# Recognition of a STAS domain by an antibody Fv

The binder covered a largely helical surface of a STAS domain-containing protein from Pseudomonadota, where leucines and alanines lay beside a row of glutamates, flanked by arginine and lysine. Nothing was tested at the bench; all structures and effects on binding were computed.

Target sequence: MTGNRPSRDAEAIAISDALTFDTVARMLAASESWFRPDAGPLTIDLAGATRVDSAGVALLLEWQERAERAGRKLNFVRAAEQVHQIVQVSGLGKALDLR

Starting Fv: VH: QVQLTESGPGLVAPSQSLSITCTVSGFSLTNFWMHWVRQPPGKGLEWLVVINKKDTVEYNSALKSRLSISKDNSKSQVFLKMNSLQTDDTAMYYCARDVAISYWGQGTTLTVSS VL: DIELTQSPATLSVTPGDSVSLSCRASQSLLALNHWYQQKSHESPRLLIKYMFMRYSGIPSRFSGSGSGTDFTLSINSVETEDFGMYFCQQLGHGDHTFGGGTKLEIK

Here is the predicted structure of the unmutated complex.
Amino acid sequence: MTGNRPSRDAEAIAISDALTFDTVARMLAASESWFRPDAGPLTIDLAGATRVDSAGVALLLEWQERAERAGRKLNFVRAAEQVHQIVQVSGLGKALDLR
Amino acid sequence: QVQLTESGPGLVAPSQSLSITCTVSGFSLTNFWMHWVRQPPGKGLEWLVVINKKDTVEYNSALKSRLSISKDNSKSQVFLKMNSLQTDDTAMYYCARDVAISYWGQGTTLTVSS
Amino acid sequence: DIELTQSPATLSVTPGDSVSLSCRASQSLLALNHWYQQKSHESPRLLIKYMFMRYSGIPSRFSGSGSGTDFTLSINSVETEDFGMYFCQQLGHGDHTFGGGTKLEIK
Repeated sequence: MTGNRPSRDAEAIAISDALTFDTVARMLAASESWFRPDAGPLTIDLAGATRVDSAGVALLLEWQERAERAGRKLNFVRAAEQVHQIVQVSGLGKALDLR
Repeated sequence: QVQLTESGPGLVAPSQSLSITCTVSGFSLTNFWMHWVRQPPGKGLEWLVVINKKDTVEYNSALKSRLSISKDNSKSQVFLKMNSLQTDDTAMYYCARDVAISYWGQGTTLTVSS
Repeated sequence: DIELTQSPATLSVTPGDSVSLSCRASQSLLALNHWYQQKSHESPRLLIKYMFMRYSGIPSRFSGSGSGTDFTLSINSVETEDFGMYFCQQLGHGDHTFGGGTKLEIK
């Protein structure tokens, strides 16, 4: 029995792999079950993404689109500076909601 | 059941303005990227403009001075206006949705002819 | 300005052949490349998004790859329904440019 827990932390997925050209296809396949409709907010924690390239950013865009189609609010948290830099130079910072 | 339907004037004289409307159903405009793309007869696709879900607009730089996009979320409509039409603006005009465009309208033909 | 060069302009093949279609950007550092098919008298259809992600309902004989400025659409064992135009698109650098297209036709 749980007394009090923050609702925004109820569903979080921790990324523990690099997000690169070499990994994103596997990560995309693994993510197919994440975006169930009507399941409330979803947080993706990027602290463990040890390396990110432009394919990784493309994956984040895809995940955000899937969450939107499922009617779920998606938050990316704890992105490394490398992620922010790639998003900035791509001109897609307004498309992704990084925290 | 996502649907995008373009409607426009069909035939316009040179130097006049184009106004075309995309009416959408099955989704809310506030949540998605919307594009206009054109295709001259027998030629390839030319991207014109996008309005993203945060209402930021990016125009094709070669056409920016002649284009504007707006939308009315309550009517589920996106509007394209193009000024100073020339005969080489003759094309099929498509409304489209998503960053990687997963939904296309059927298109509406514009002929610019003196 | 970002330019996309698709090659070849026309590719004539026999059904059952495997083919690769090339898209080269004049400058691109991003995996924001998409591929579309357009059959005669139809609207374009998304095949591959973000270089490698096959869109829902697209047969597995279609795949995408690339790096740097060079992107490839591969079709394993072309079927008669695959003949038509193929366009790549690159996002970024303030523009959403399409390539000029490759026509895939029966030999």

Binder residues carry the prefix H: (heavy chain) or L: (light chain), and target residues carry none. Numbering runs sequentially along each chain, not by an antibody scheme. Each candidate was made from the best design so far, the incumbent, and compared with it.

## 1. H:Thr56

The first candidate changed H:threonine 56 to serine, where threonine had rested against Lys94. Predicted binding showed essentially no change from the incumbent, which stayed. Serine only grazed the lysine, suggesting that the missing methyl group had contributed little.

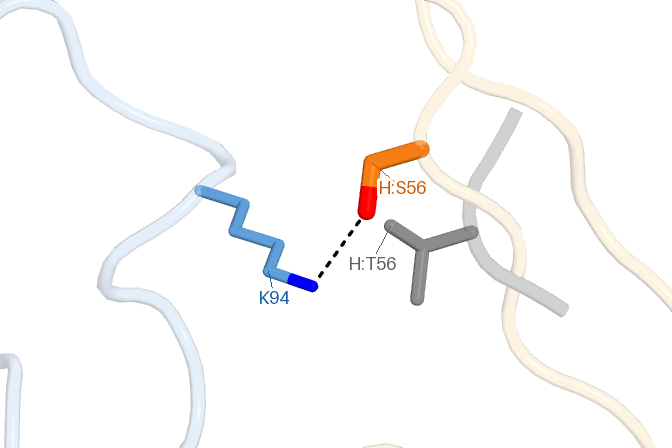
H:threonine 56 to serine beside Lys94, with the old side chain gray, the new one orange and the target blue. Here and below, any dashes link polar atoms that lie close in one sampled model; the discussion ignores those that don't recur across predictions.

## 2. H:Asn31 and L:Leu32

This candidate combined H:asparagine 31 to glycine with L:leucine 32 to arginine. Asparagine had brushed Glu68, while leucine lay against Ala58 and Leu92. The variant was predicted to be less able to bind and was dropped. Glycine made no lasting contact, and arginine kept only Leu92. A charge may have suited this nonpolar patch poorly, though neither edit was tried alone.

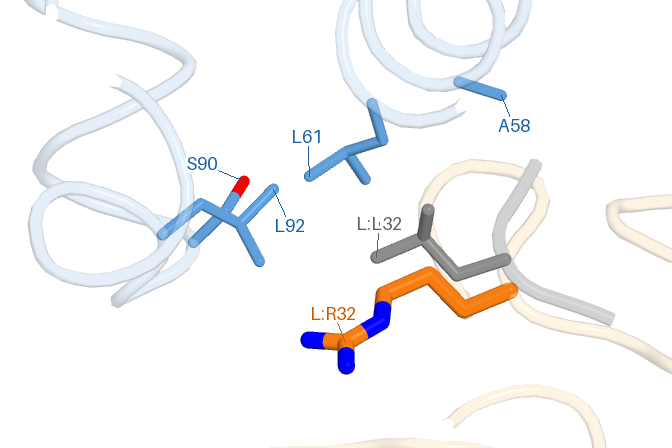
L:leucine 32 to arginine among Ala58, Leu61, Ser90 and Leu92.

## 3. L:Lys49 and L:Tyr50

The edits were L:lysine 49 to tyrosine and L:tyrosine 50 to threonine. The framework lysine had formed a salt bridge with Glu62; the original tyrosine had covered Ala58 and Leu61 and hydrogen-bonded to Glu65. Computed affinity decreased sharply, and the incumbent stood. No reliable binding pose emerged, perhaps because a charge pair, ring packing and a hydrogen bond were disturbed together.

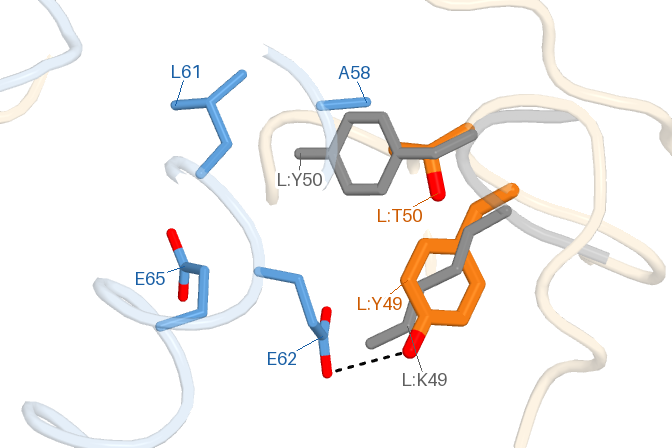
L:lysine 49 to tyrosine and L:tyrosine 50 to threonine near Ala58, Leu61, Glu62 and Glu65.

## 4. H:Trp33

Editing H:tryptophan 33 to leucine removed a CDR-H1 ring that had leaned on Ala95. Predicted affinity stayed about where it was, and tryptophan was retained. Leucine found no steady partner, so that contact was probably worth little at this stage.

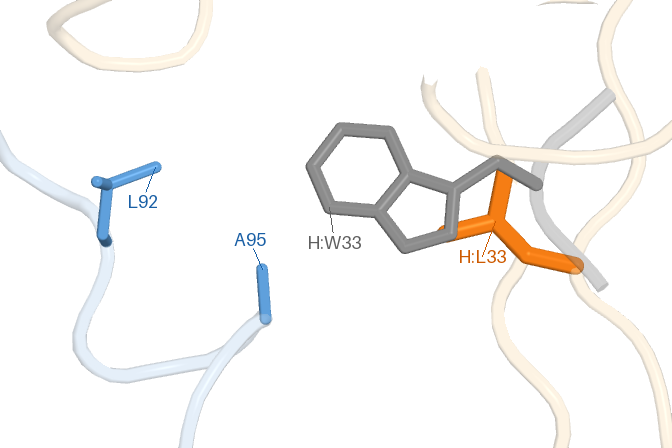
H:tryptophan 33 to leucine near Leu92 and Ala95.

## 5. L:Tyr55

In CDR-L2, L:tyrosine 55 to leucine replaced a residue that had scarcely reached Arg69. The edit was roughly neutral for modelled binding and was not kept. Leucine made no persistent contact, consistent with a peripheral position.

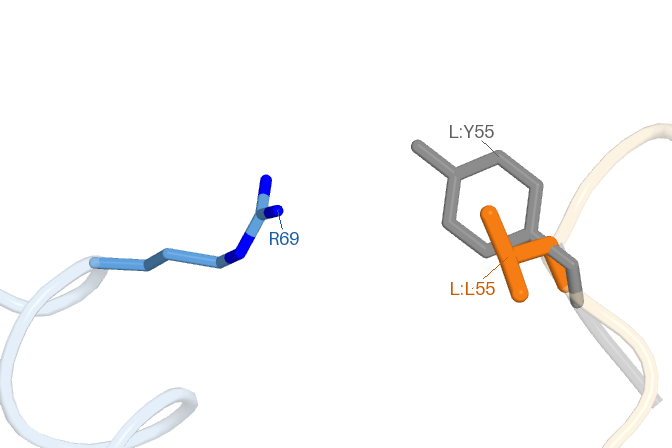
L:tyrosine 55 to leucine beside Arg69.

## 6. H:Lys53 and H:Thr56

CDR-H2 received H:lysine 53 to tyrosine and H:threonine 56 to tyrosine. Lysine had formed a salt bridge with Glu68, and threonine had touched Lys94. The prediction was about level with the incumbent, which remained. H:Tyr53 hydrogen-bonded to Glu68 and H:Tyr56 lay against Lys94, so keeping both partners may have offset the lost charge pair.

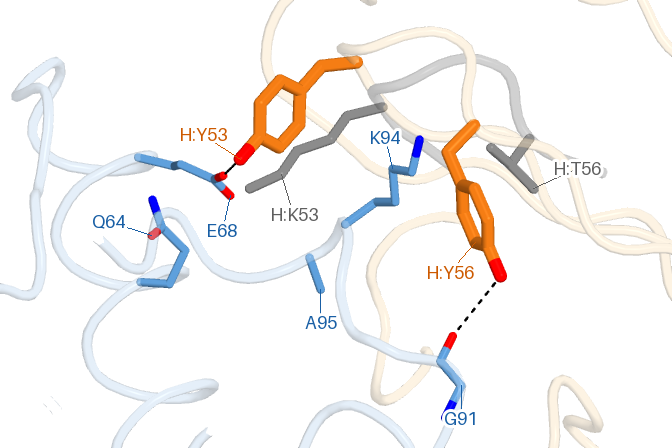
H:lysine 53 and H:threonine 56, each to tyrosine, near Gln64, Glu68 and Lys94.

## 7. L:Leu29 and L:Met53

This candidate paired L:leucine 29 to valine with L:methionine 53 to glutamate. Leucine had skimmed Ser54, whereas methionine nestled against Leu28, Leu59 and Glu62. The variant was expected to be far less able to bind and was discarded. It could not be placed on the target with confidence. Repulsion from Glu62 was a plausible cause, but this pair alone could not establish it.

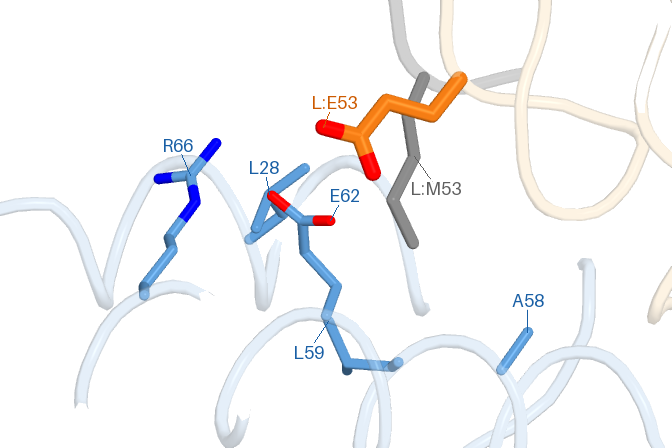
L:methionine 53 to glutamate near Leu28, Leu59, Glu62 and Arg66.

## 8. H:Val99

In CDR-H3, H:valine 99 to phenylalanine enlarged a residue that had only grazed Glu65. Predicted affinity increased, and the candidate became the incumbent. The ring settled against Leu61 and Ala95, probably covering nonpolar surface beyond valine's reach. H:Trp33 also gained contact with Lys94.

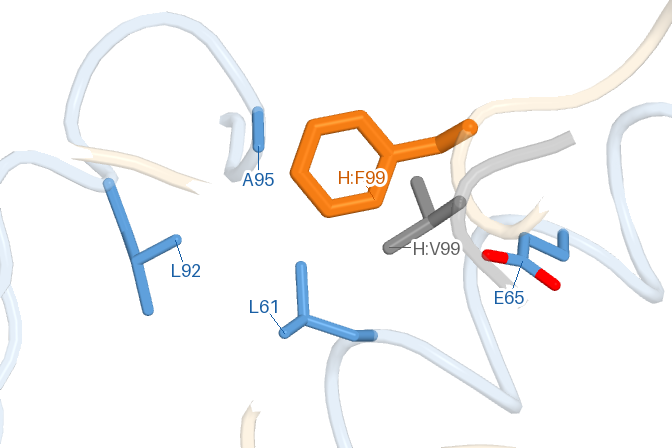
H:valine 99 to phenylalanine among Leu61, Glu65, Leu92 and Ala95.

## 9. H:Phe99

Next, H:phenylalanine 99 to tryptophan widened the ring lying on Leu61 and Ala95. Computed affinity held about steady, so phenylalanine stayed. Tryptophan kept both contacts and added Leu92; the site apparently accepted extra bulk without rewarding it.

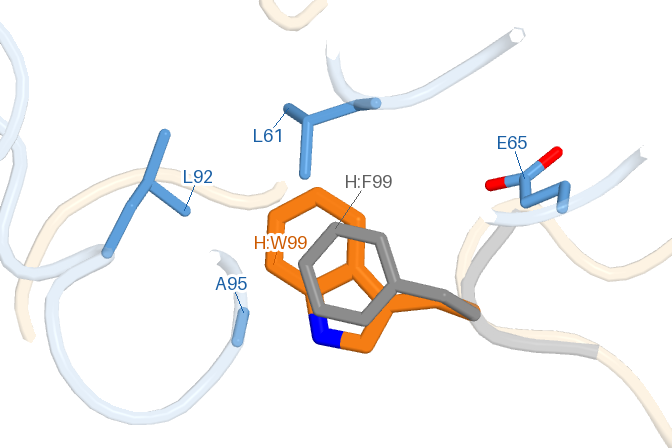
H:phenylalanine 99 to tryptophan among Leu61, Glu65, Leu92 and Ala95.

## 10. H:Lys53 and L:His93

The edits were H:lysine 53 to arginine and L:histidine 93 to tyrosine. Lysine had paired with Glu68, and histidine had rested on Ser90. Together they favored predicted binding, and both were carried forward. Arginine formed salt bridges with Glu68 and Asp97 and a hydrogen bond with Gln64, as its broad guanidinium group allows. Tyrosine stayed against Ser90, and their backbones formed a hydrogen bond. Either edit could have supplied the gain.

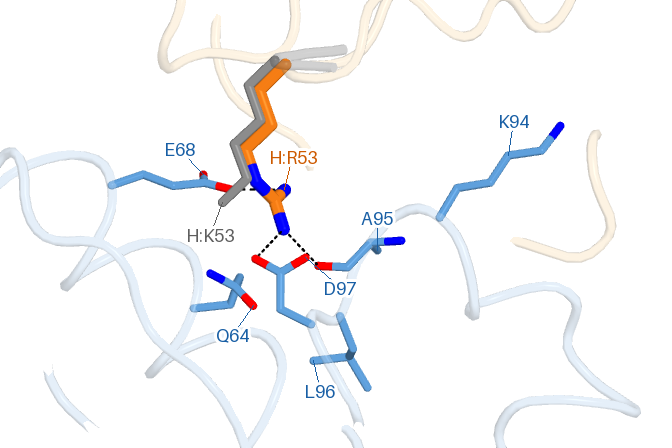
H:lysine 53 to arginine near Gln64, Glu68 and Asp97.

## 11. H:Phe32 and L:Tyr93

Here H:phenylalanine 32 to tyrosine accompanied L:tyrosine 93 to asparagine. The heavy-chain ring had touched Glu68 and Arg69, and L:Tyr93 had engaged Ser90. Modelled binding regressed from the incumbent, and neither edit was kept. H:Tyr32 retained only Arg69, asparagine merely brushed Val89 and Ser90, and CDR-H3 lost hydrogen bonds to Glu65 and Arg69. Loosening at either site may have been responsible.

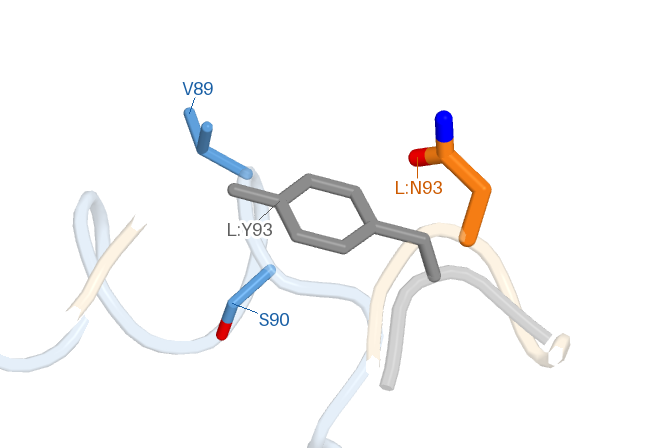
L:tyrosine 93 to asparagine beside Val89 and Ser90.

## 12. L:Leu30 and L:Tyr50

This candidate joined L:leucine 30 to lysine with L:tyrosine 50 to phenylalanine. Leucine had contacted Ser54 and Ser90; tyrosine had spanned Ala58, Leu61, Glu62 and Glu65, hydrogen-bonding to the last. The variant was predicted to bind far less well and was set aside. Lysine kept only Ser54, and phenylalanine only Ala58 and Leu61. Glu65 also lost its hydrogen bond to the H:Ala100 backbone and lay near the like-charged H:Asp98. That arrangement was probably costly, although the lysine may have contributed.

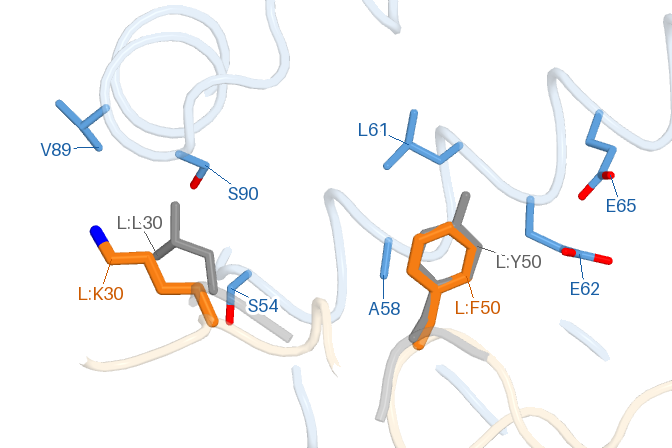
L:leucine 30 to lysine and L:tyrosine 50 to phenylalanine near Ser54, Leu61, Glu65 and Ser90.

## 13. L:Ala31

In CDR-L1, L:alanine 31 to aspartate replaced a residue that had touched Phe21. Computed affinity increased, making this the incumbent. Aspartate itself had no steady partner, so its contacts did not explain the gain. A local rearrangement may have helped: L:Leu30 and L:Leu91 now met Leu92 in place of L:Leu32, and L:Phe52 reached Ala58.

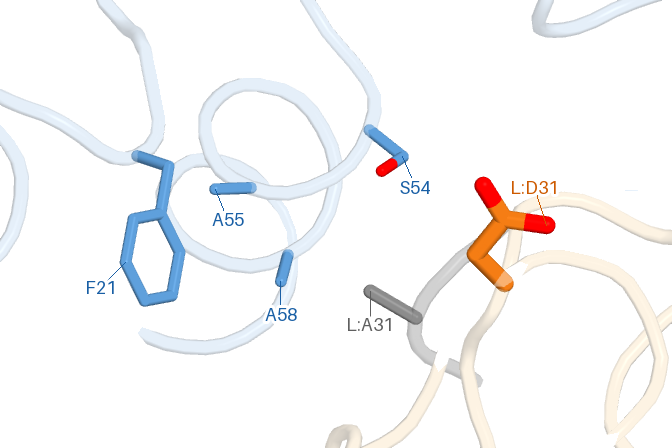
L:alanine 31 to aspartate near Phe21, Ser54, Ala55 and Ala58.

## 14. H:Phe32 and H:Trp33

The edits were H:phenylalanine 32 to tyrosine and H:tryptophan 33 to phenylalanine. The first ring had covered Glu68 and Arg69, the second Lys94 and Ala95. Predicted affinity fell steeply, and the incumbent stood. The new rings gave up Glu68 and Lys94, and H:Arg53 lost its bridge to Asp97. Position 33 had earlier tolerated leucine, while H:Tyr32 had now appeared in two setbacks, casting some suspicion on the tyrosine without isolating it.

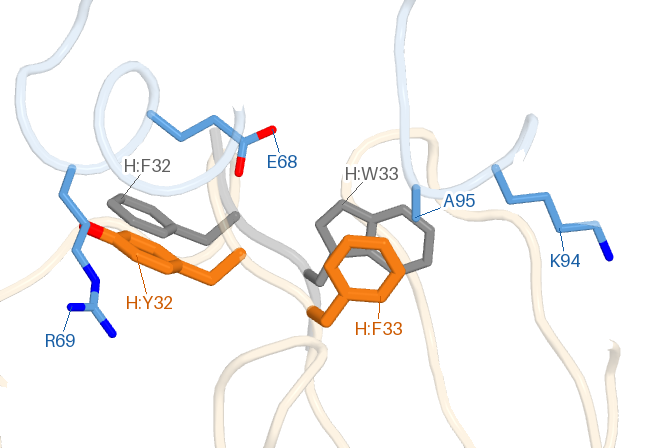
H:phenylalanine 32 to tyrosine and H:tryptophan 33 to phenylalanine near Glu68, Arg69, Lys94 and Ala95.

## 15. H:Phe99 and L:Tyr50

This candidate combined H:phenylalanine 99 to tryptophan with L:tyrosine 50 to phenylalanine. H:Phe99 by then touched Leu61, Leu92 and Ala95, while L:Tyr50 covered Ala58 and Leu61 and hydrogen-bonded to Glu65. The pair strongly disfavored modelled binding and was dropped. Those nonpolar contacts survived, but Glu65 again lost both hydrogen bonds and sat near H:Asp98. Because tryptophan alone had been neutral in an earlier incumbent, the missing hydroxyl was the likelier cause.

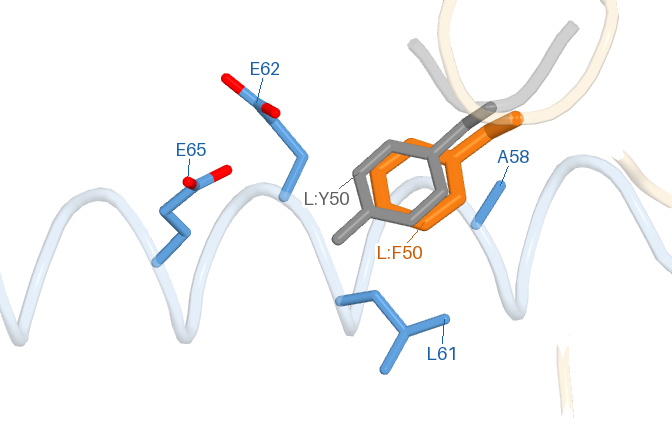
L:tyrosine 50 to phenylalanine near Ala58, Leu61, Glu62 and Glu65.

## 16. L:Met53

The single edit L:methionine 53 to glutamate replaced a side chain then lying against Leu28, Ala58 and Glu62. The prediction was a large regression from the incumbent, so methionine stayed. Glutamate gained a salt bridge with Arg66 but sat close to Glu62, and L:Tyr50 lost its hydrogen bond to Glu65. Repulsion and the cost of placing a charge against Leu28 probably outweighed the new bridge.

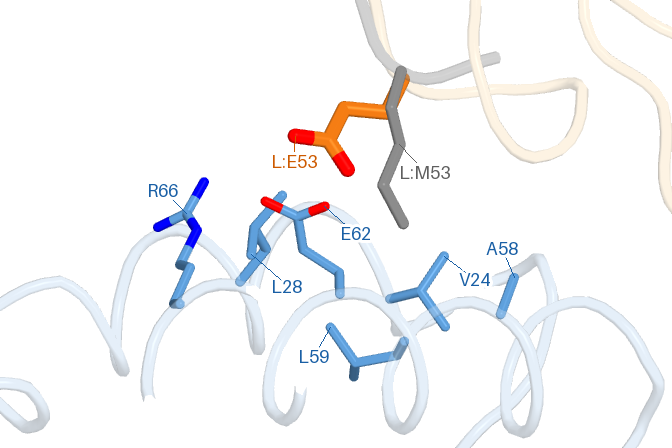
L:methionine 53 to glutamate near Leu28, Ala58, Glu62 and Arg66.

## The final design and the target's preferences

Candidate 13 was the best overall, predicted to bind far better than the starting Fv through a confidently modelled interface. It carried four new residues: H:Arg53, H:Phe99, L:Asp31 and L:Tyr93.

Final Fv: VH: QVQLTESGPGLVAPSQSLSITCTVSGFSLTNFWMHWVRQPPGKGLEWLVVINRKDTVEYNSALKSRLSISKDNSKSQVFLKMNSLQTDDTAMYYCARDFAISYWGQGTTLTVSS VL: DIELTQSPATLSVTPGDSVSLSCRASQSLLDLNHWYQQKSHESPRLLIKYMFMRYSGIPSRFSGSGSGTDFTLSINSVETEDFGMYFCQQLGYGDHTFGGGTKLEIK

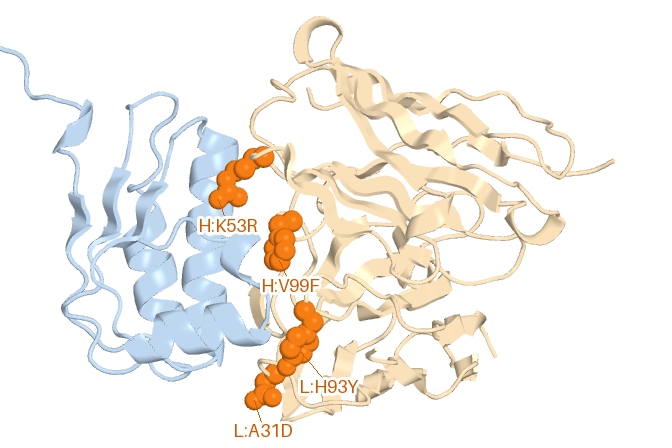
The final complex, with the target pale blue, the binder pale orange and the side chains changed from the start as orange spheres.

The predictions favored nonpolar cover for the target's leucines and alanines: an aromatic ring at H:99 over Leu61, Leu92 and Ala95, supported by light-chain leucines and by methionine at L:53 against Leu28. Along the acidic residues they favored hydrogen-bond donors and positive charges, with L:Tyr50 at Glu65, L:Lys49 at Glu62 and Glu65, and H:Arg53 between Glu68 and Asp97. The arginine's benefit was seen only together with L:Tyr93, and the preference for aspartate at L:31 appeared indirect.

The clearest thing to avoid was glutamate at L:53. On the less direct evidence of paired edits, the predictions also disfavored losing the L:Tyr50 hydroxyl, adding a hydroxyl to H:Phe32, and replacing L:Leu30 or L:Leu32 with a positively charged side chain.